Researcher: The target is the regulatory protein GemA from Enterobacterales, possibly just one domain of it: MTRTDAIQLIHIARSQLALDDETYRTLLGSVVTGKSSCRDMTIVELQSVIKALEAKGFKSKPRSSARRRMSSPSAVSKKVRAVWRAMLSDGFIRDGSDAALDRYVQRQTRLRNGGAGVATLEWLRAEAEDNLLESLKQWHIREMKKALHAHNLRLPVNPRSGDAYRDYDTICWAFSEAAKAWK

The starting design is a 73-residue minibinder: SEFDRLVERLYEYIEGLVRAQLPKLKTEDDFEEQFKYIYYATLYNLGYNAKDFPDLFKRLYRDMRREWREIMQ

The predicted pose of the binder on its target:
Amino acid sequence: MTRTDAIQLIHIARSQLALDDETYRTLLGSVVTGKSSCRDMTIVELQSVIKALEAKGFKSKPRSSARRRMSSPSAVSKKVRAVWRAMLSDGFIRDGSDAALDRYVQRQTRLRNGGAGVATLEWLRAEAEDNLLESLKQWHIREMKKALHAHNLRLPVNPRSGDAYRDYDTICWAFSEAAKAWK
Amino acid sequence: SEFDRLVERLYEYIEGLVRAQLPKLKTEDDFEEQFKYIYYATLYNLGYNAKDFPDLFKRLYRDMRREWREIMQ
């Protein structure tokens, strides 16, 4: 772990734990006597601060959403656009434009961010992007089930287990196969 | 390029957040702590890895520190 990595984690932890400046500086001084900023701390001292923040509930290891952020900001955005295009192709939305997607993104993120909306998909936080992607996938699944029900059909089940498919990509494939009945 | 446009948008957004705090900062340590807090927390909360933007930190730090020092004059 580099000194820069440690400083980055400490500031992420401040945000995650919602520490105000006074509480944060008090924590620093309790861990490293005489120091109220990270600027003059050694790597060993910074690691001690991270341990103290972990004791207060900070989770230092990335979740799967953090792994998505590290792989590329555009990777989740590409998946969101792919689902948006699939919904247009399936006839569940009328407007597949980037402007329409941006309006959907703004609406979804404004509610979660207390009114400080993100202007475009590229600005989303990793957690907001993951939540947006899952919400859009669930909306698409609901529309596919409604379309099948309107045609007196059901999603095919796994022929080996008899269980309903749970994976989004597999559900889309199963819908495409079942929809052949009326296309 | 799309990356260059993203970098400029990130610059403008973070610049605004830091600038709003500058009058409250009294010491070099206050500036350093608040700048790094806003910078790293904002990128993380937007879902970006700070390692992807090495020049963004340098540009913002230089510009905001200069602006802060002018306020303290």
């Amino acid at each position: 772990m580099t000194r820069t990595d440690a400083i980055q984690l400490i500031h992420i932890a401040r945000s995650q734990l919602a520490l105000d400046d006074e509480t944060y500086r008090t924590l620093l001084g309790s861990v490293v006597t005489g120091k109220s900023s990270c600027r003059d701390m050694t790597i060993v001292e910074l690691q001690s601060v991270i341990k103290a923040l972990e004791a207060k509930g900070f989770k230092s290891k990335p979740r799967s959403s953090a792994r998505r952020r590290m792989s590329s900001p555009s990777a989740v955005s590409k998946k969101v656009r792919a689902v948006w295009r699939a919904m247009l192709s399936d006839g569940f939305i009328r407007d597949g434009s980037d402007a329409a997607l941006d309006r959907y993104v703004q609406r979804q993120t404004r509610l979660r961010n207390g009114g400080a909306g993100v202007a475009t998909l590229e600005w989303l936080r990793a957690e907001a992007e993951d939540n947006l992607l899952e919400s859009l996938k669930q909306w698409h699944i609901r529309e596919m089930k409604k379309a099948l029900h309107a045609h007196n059909l059901r999603l095919p089940v796994n022929p080996r287990s008899g269980d309903a498919y749970r994976d989004y990509d597999t559900i889309c494939w199963a819908f495409s196969e079942a929809a052949k009945a009326w296309k | 390029s799309e990356f260059d446009r993203l970098v400029e948008r990130l610059y403008e957004y973070i610049e605004g957040l830091v600038r709003a705090q500058l009058p409250k900062l009294k010491t070099e340590d206050d500036f350093e702590e608040q700048f790094k807090y806003i910078y790293y927390a904002t990128l993380y909360n937007l879902g970006y890895n700070a390692k992807d933007f090495p020049d963004l930190f340098k540009r913002l730090y230089r510009d905001m520190r200069r602006e802060w020092r002018e306020i303290m004059q």

How does it sit?

Modeller: All structures and binding outcomes here are computed predictions, not measurements. The binder's second helix makes most of the contacts. Its Lys36, Tyr37, Tyr40 and Tyr44 lie along the target helix bearing His11, while its Asp29, Asp30 and Glu32 pair with target Arg25 and Arg39. The binder's first helix and Leu46 rest against target Trp123.

Researcher: Is a design with Asp30→Val, Ala41→Ile and Asn49→Ser worth pursuing for binding?

Modeller: No, it is predicted to bind worse, and its placement is uncertain. Valine cannot keep Asp30's salt bridge to target Arg25, and isoleucine may crowd target His11 and Ser15, which Ala41 only grazes. Loop residue Asn49 has no lasting contact to lose. The start remains the working design.

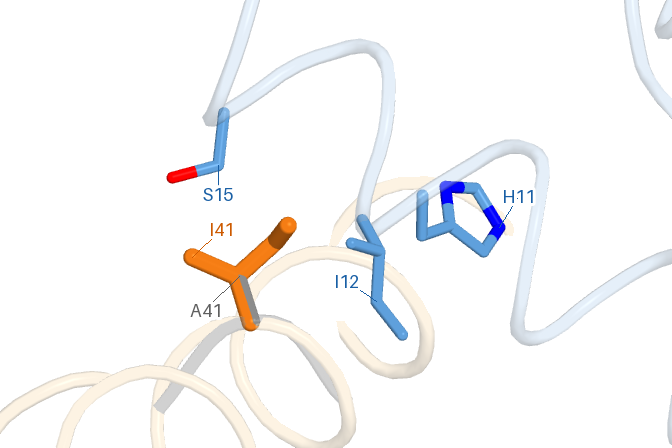
Ala41→Ile is overlaid on the earlier pose near target His11, Ile12 and Ser15, with the old side chain gray, the new one orange and target residues blue. The close-ups each come from a single predicted structure, whose polar contacts are dashed; the text counts only contacts that most of the models share.

Researcher: With Tyr37→Phe, does the binder become less sticky?

Modeller: No, it is modelled as about equally sticky. The pose shifts, but either ring lies against target His11, Arg14 and Ser15, so the hydroxyl seems dispensable. The working design keeps tyrosine.

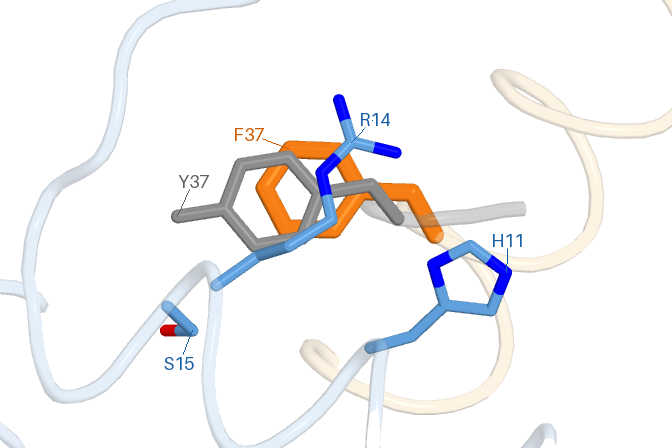
Tyr37→Phe is shown with target His11, Arg14 and Ser15.

Researcher: Is it a worse binder with Gln34→Glu and Tyr37→Phe together?

Modeller: No, it is predicted to bind better, and this becomes the working design. Phe37 keeps the same partners in a shifted pose. Since it changes little alone, Glu34 probably matters, by itself or in combination. The contacts don't show why: Gln34 brushes target Arg14, whereas Glu34 sits near the similarly charged target Asp21.

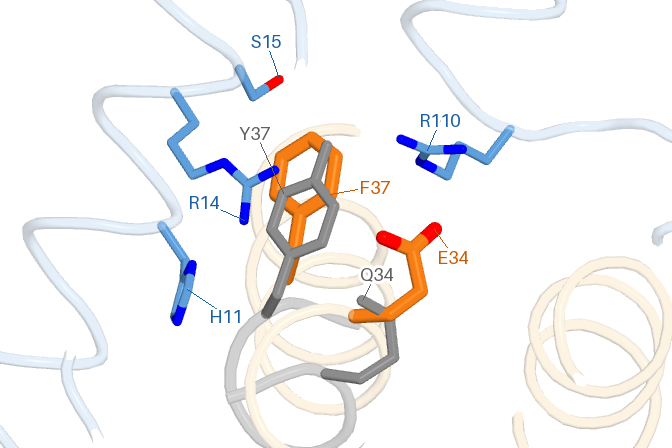
Tyr37→Phe and Gln34→Glu are shown with target His11, Arg14, Ser15 and Arg110.

Researcher: Would Leu46→Ala strengthen the grip?

Modeller: Yes, the computed grip strengthens, and alanine is carried forward. At the end of the second helix, leucine's packing on target Trp123 goes, while alanine makes a backbone hydrogen bond to target Arg125. The binder shifts, and its Tyr13 gains contacts with target Gly117, Val118 and Trp123. The smaller side chain may let the first helix settle closer.

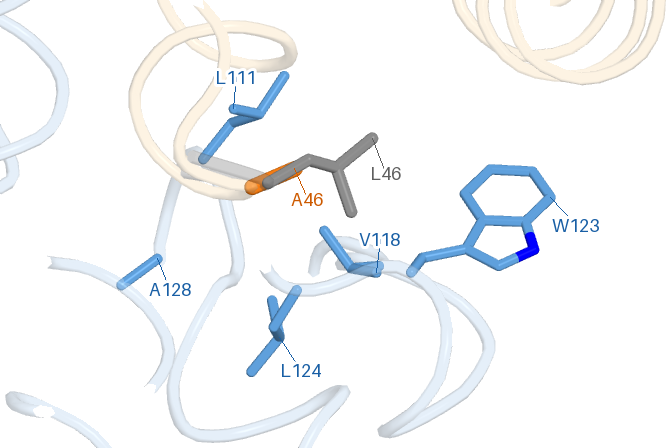
Leu46→Ala is shown with target Val118, Trp123 and Leu124.

Researcher: Should I expect Lys36→Gln, Ala46→Leu and Met72→Arg to boost binding?

Modeller: No, expect about the same binding, so the working design stands. Gln36 fits more closely than lysine against target Ile7 and His11, Leu46 meets target Val118 and Trp123, and position 72 stays out of contact. But the pose moves, separating binder Tyr13 from target Val118 and breaking a salt bridge that binder Glu34 has by now formed with target Arg112. Gains and losses may cancel.

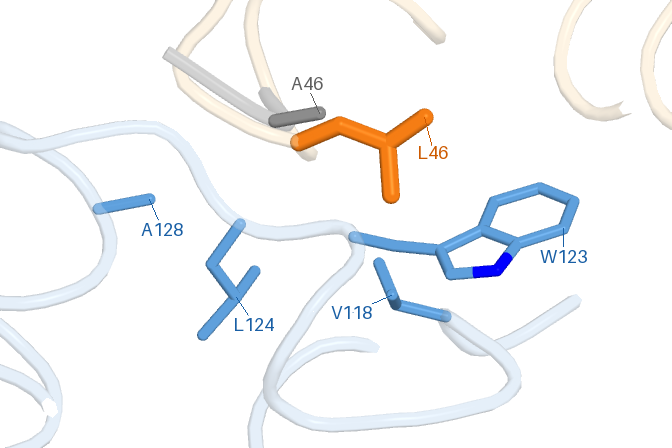
Ala46→Leu is shown with target Val118, Trp123 and Leu124.

Researcher: Is the Tyr13→Glu, Tyr40→Glu and Asn45→Tyr design worth pursuing?

Modeller: No, predicted binding is far worse, with no reliable placement, and it is set aside. In the working design, Tyr13 lies on target Val118 and Trp123, Tyr40 covers target Gln8 and His11, and Asn45 hydrogen-bonds to target Ser15 and the Thr109 backbone. Replacing two packing rings with charges plausibly hurts, though the three effects can't be separated.

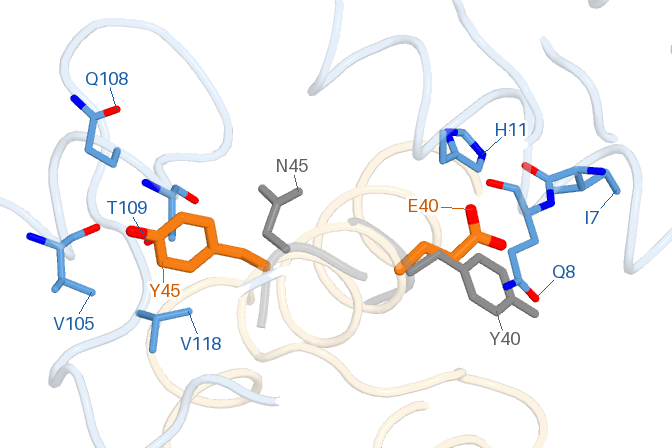
Asn45→Tyr and Tyr40→Glu are overlaid on the earlier pose near target Gln8, His11 and Thr109.

Researcher: Does the binder lose stickiness with Arg9→Lys, Glu32→Trp and Lys36→Leu?

Modeller: No, it is modelled as stickier, and all three enter the working design. Glu32 has no stable partner by this stage, whereas tryptophan spreads over target Ile7, Cys38 and Arg39. Leu36 sits against target His11, which lysine only skims, and binder Glu33 gains a salt bridge to target Arg14. Added nonpolar contact may outweigh position 9 letting go of target Trp123.

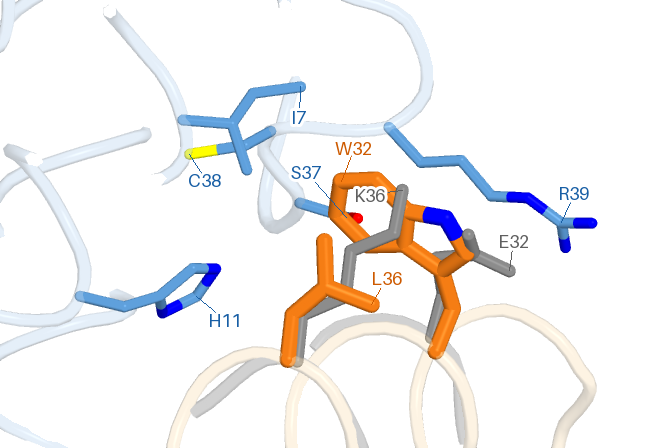
Glu32→Trp and Lys36→Leu are shown with target Ile7, His11, Cys38 and Arg39.

Researcher: Is it a worse binder after Ala20→Pro, Glu34→Pro and Phe37→Tyr?

Modeller: Yes, far worse in the prediction, so none is kept. Pro34 gives up the salt bridge to target Arg112, Tyr37 loses phenylalanine's contacts with target Leu111 and Arg112, and binder Trp32 leaves target Ile7 and Cys38. Position 20 makes no lasting contact, but both prolines fall within helices, where their lack of a backbone hydrogen-bond donor may distort the fold.

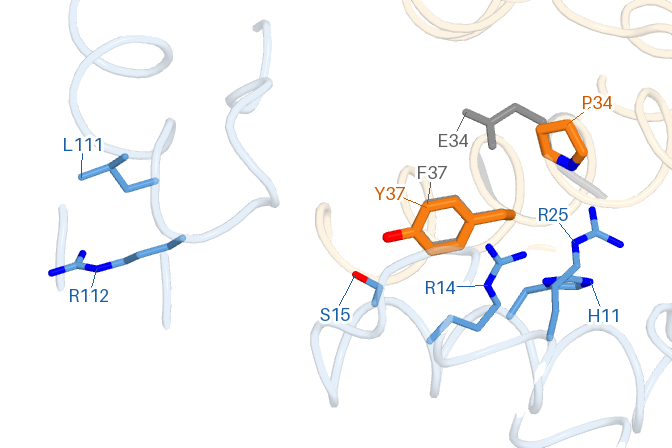
Phe37→Tyr and Glu34→Pro are shown with target His11, Arg14, Leu111 and Arg112.

Researcher: Would Tyr13→Met, Gln21→Ser and Asn45→Asp tighten the grip?

Modeller: No, the modelled grip weakens, and the working design stays. The binder shifts: Met13 meets target Trp139 instead of the Val118 and Trp123 patch, and Asp45 trades asparagine's hydrogen bonds for salt bridges to target Arg103 and Arg107. Position 21 is marginal either way. The new charge pairs apparently don't make up for the lost contacts, which include binder Glu34 with target Arg112.

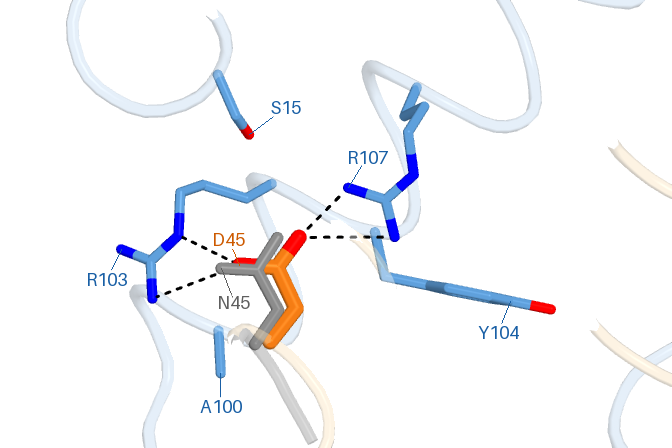
Asn45→Asp is shown near target Ser15, Arg103 and Arg107, with the old binder overlaid on the new pose.

Researcher: Should I expect a boost from Tyr13→Trp, Ala50→Phe and Lys58→Glu?

Modeller: Yes, a boost is predicted, and this is the new working design. Trp13 still covers target Val118 and Trp123, though without tyrosine's hydrogen bonds to the target backbone. In the binder's loop, Phe50 rests on target Gln8 and Ile12, where alanine hardly reaches Gln8. Position 58 stays off the interface. The extra ring contact may help, but no substitution is isolated.

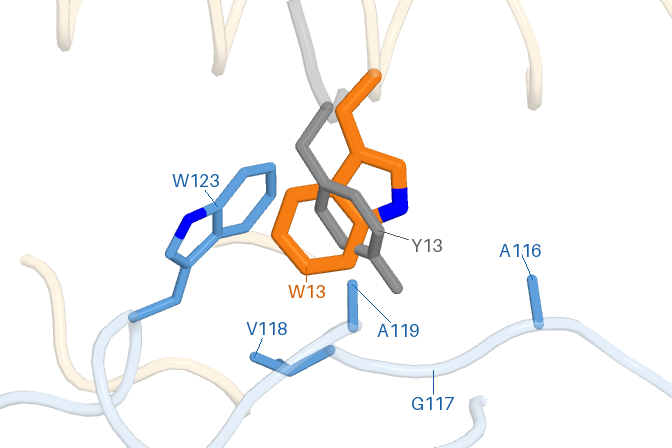
Tyr13→Trp is shown with target Gly117, Val118 and Trp123.

Researcher: Is a design with Lys9→Leu, Glu34→Asp and Phe50→Ala worth pursuing?

Modeller: No, its computed binding is far worse, and it is dropped. Lys9 is back against target Trp123 in the working design, and leucine keeps that contact. However, the shorter Asp34 misses target Arg112 and lies near the negative target Asp21, while Ala50 gives up the packing on target Gln8 and Ile12. Either loss could contribute.

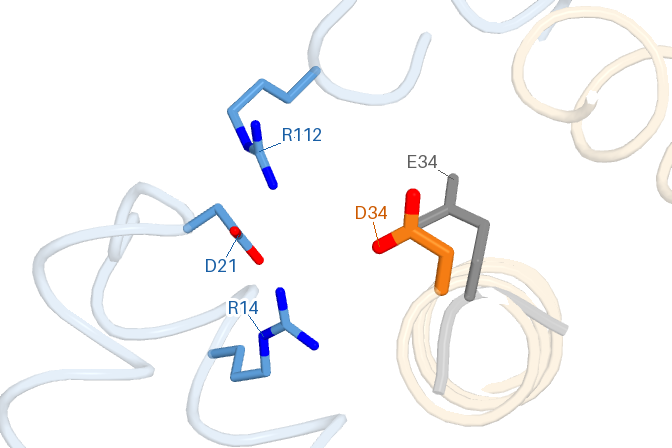
Glu34→Asp is shown with target Arg14, Asp21 and Arg112.

Researcher: With Tyr40→Phe, does the binder become less sticky?

Modeller: Yes, it is predicted to be far less sticky, so tyrosine stays. Both rings lie on target Gln8 and His11, while binder Phe50 moves from target Ile12 to Thr4. The hydroxyl may help position this region, but it has no evident hydrogen bond to the target, and the contacts don't explain so large a drop.

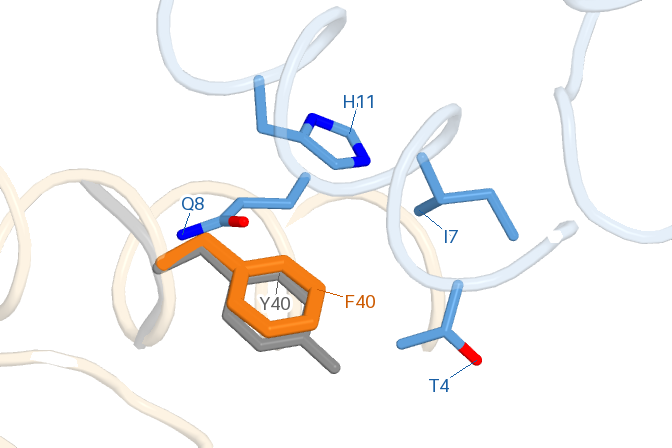
Tyr40→Phe is shown with target Thr4, Ile7, Gln8 and His11.

Researcher: Is it a worse binder after Glu33→Ala and Ala46→Ser?

Modeller: Yes, it is modelled as binding far worse, and neither is retained. Glu33 hydrogen-bonds to target Tyr24, Ser37 and the Cys38 backbone, a network alanine cannot make. Binder Asp29 also switches from target Arg39 to Arg25. Ser46 preserves the backbone bond to target Arg125, so losing the glutamate is the likelier cause.

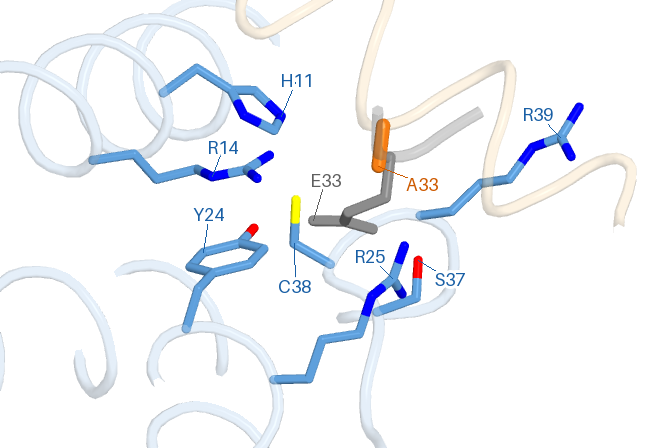
Glu33→Ala is shown with target Tyr24, Arg25, Ser37 and Cys38.

Researcher: Would Asp29→Glu, Glu34→Lys and Lys51→Phe strengthen the grip?

Modeller: No, the predicted grip is much weaker, leaving the working design unchanged. Glu29 loses the salt bridge to target Arg39 but stays near the negative target Asp40. Lys34 pairs with target Asp21 instead of Arg112, and faces the positive target Arg14. Position 51 has no persistent contact either way. Losing both arginine pairings may be the cost.

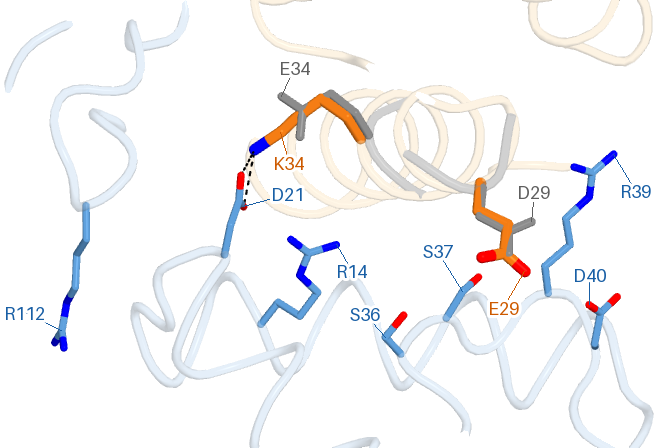
Asp29→Glu and Glu34→Lys are shown with target Arg14, Asp21, Arg39, Asp40 and Arg112.

Researcher: Should I expect Phe37→Asp, Ala41→Thr and Asn45→Tyr to boost binding?

Modeller: No, expect a steep decline, so these are left out. Asp37 hydrogen-bonds to target His11 but loses the ring's contacts with target Arg14, Ser15 and Arg112. Thr41 presses on target His11 and Ile12, and Tyr45 keeps the bond to target Ser15. The pose shifts, parting binder Trp13, Glu34 and Tyr40 from target Trp123, Arg112 and His11 respectively. Both the missing ring and the added bulk could unseat the helix.

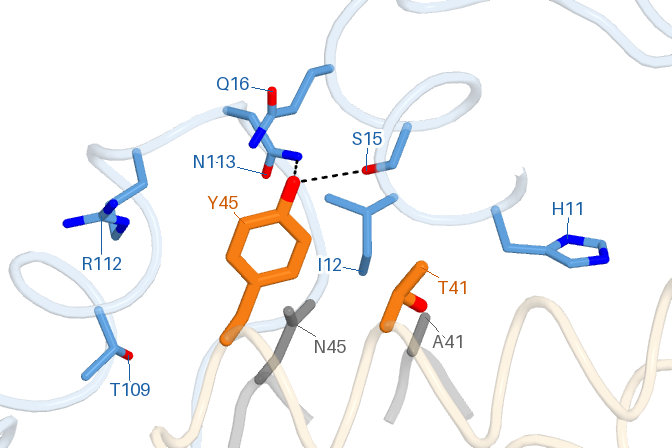
Asn45→Tyr and Ala41→Thr are shown with target His11, Ile12, Ser15 and Arg112.

Researcher: Which design is best overall?

Modeller: The one combining Arg9→Lys, Tyr13→Trp, Glu32→Trp, Gln34→Glu, Lys36→Leu, Tyr37→Phe, Leu46→Ala, Ala50→Phe and Lys58→Glu. It is predicted to bind far better than the start, with a confidently modelled interface: SEFDRLVEKLYEWIEGLVRAQLPKLKTEDDFWEEFLFIYYATLYNAGYNFKDFPDLFERLYRDMRREWREIMQ

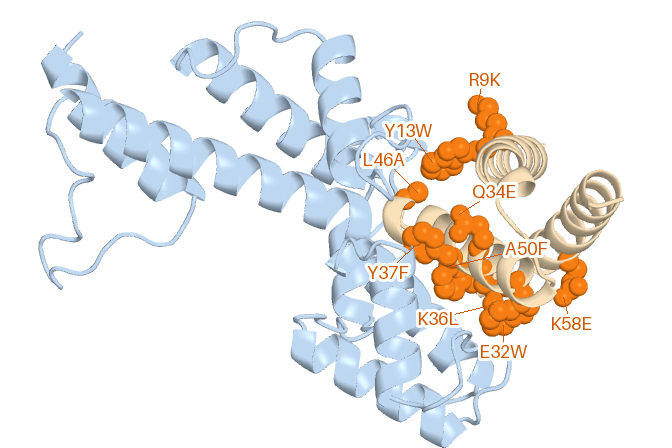
The final complex has the target in pale blue, the binder in pale orange and side chains that differ from the start as orange spheres.

Researcher: What does this target want from a binder?

Modeller: The predictions favor aromatic and nonpolar cover along the target helix from Ile7 to Ser15, supplied by binder Trp32, Leu36, Phe37, Tyr40, Tyr44 and Phe50. They also favor an aromatic at binder position 13 against target Val118 and Trp123, with a small alanine nearby at 46.

The favored polar anchors are binder Glu33 bonding to target Tyr24, Ser37 and Cys38, Asn45 bonding to target Ser15, and acidic Asp29, Asp30 and Glu34 facing target Arg39, Arg25 and Arg112 respectively.

The predictions argue against removing binder Tyr40's hydroxyl. More tentatively, because these substitutions come in groups, they disfavor charges in place of interface rings, prolines within helices, extra bulk at binder positions 41 and 45, and shortening or reversing the charge of binder Glu34.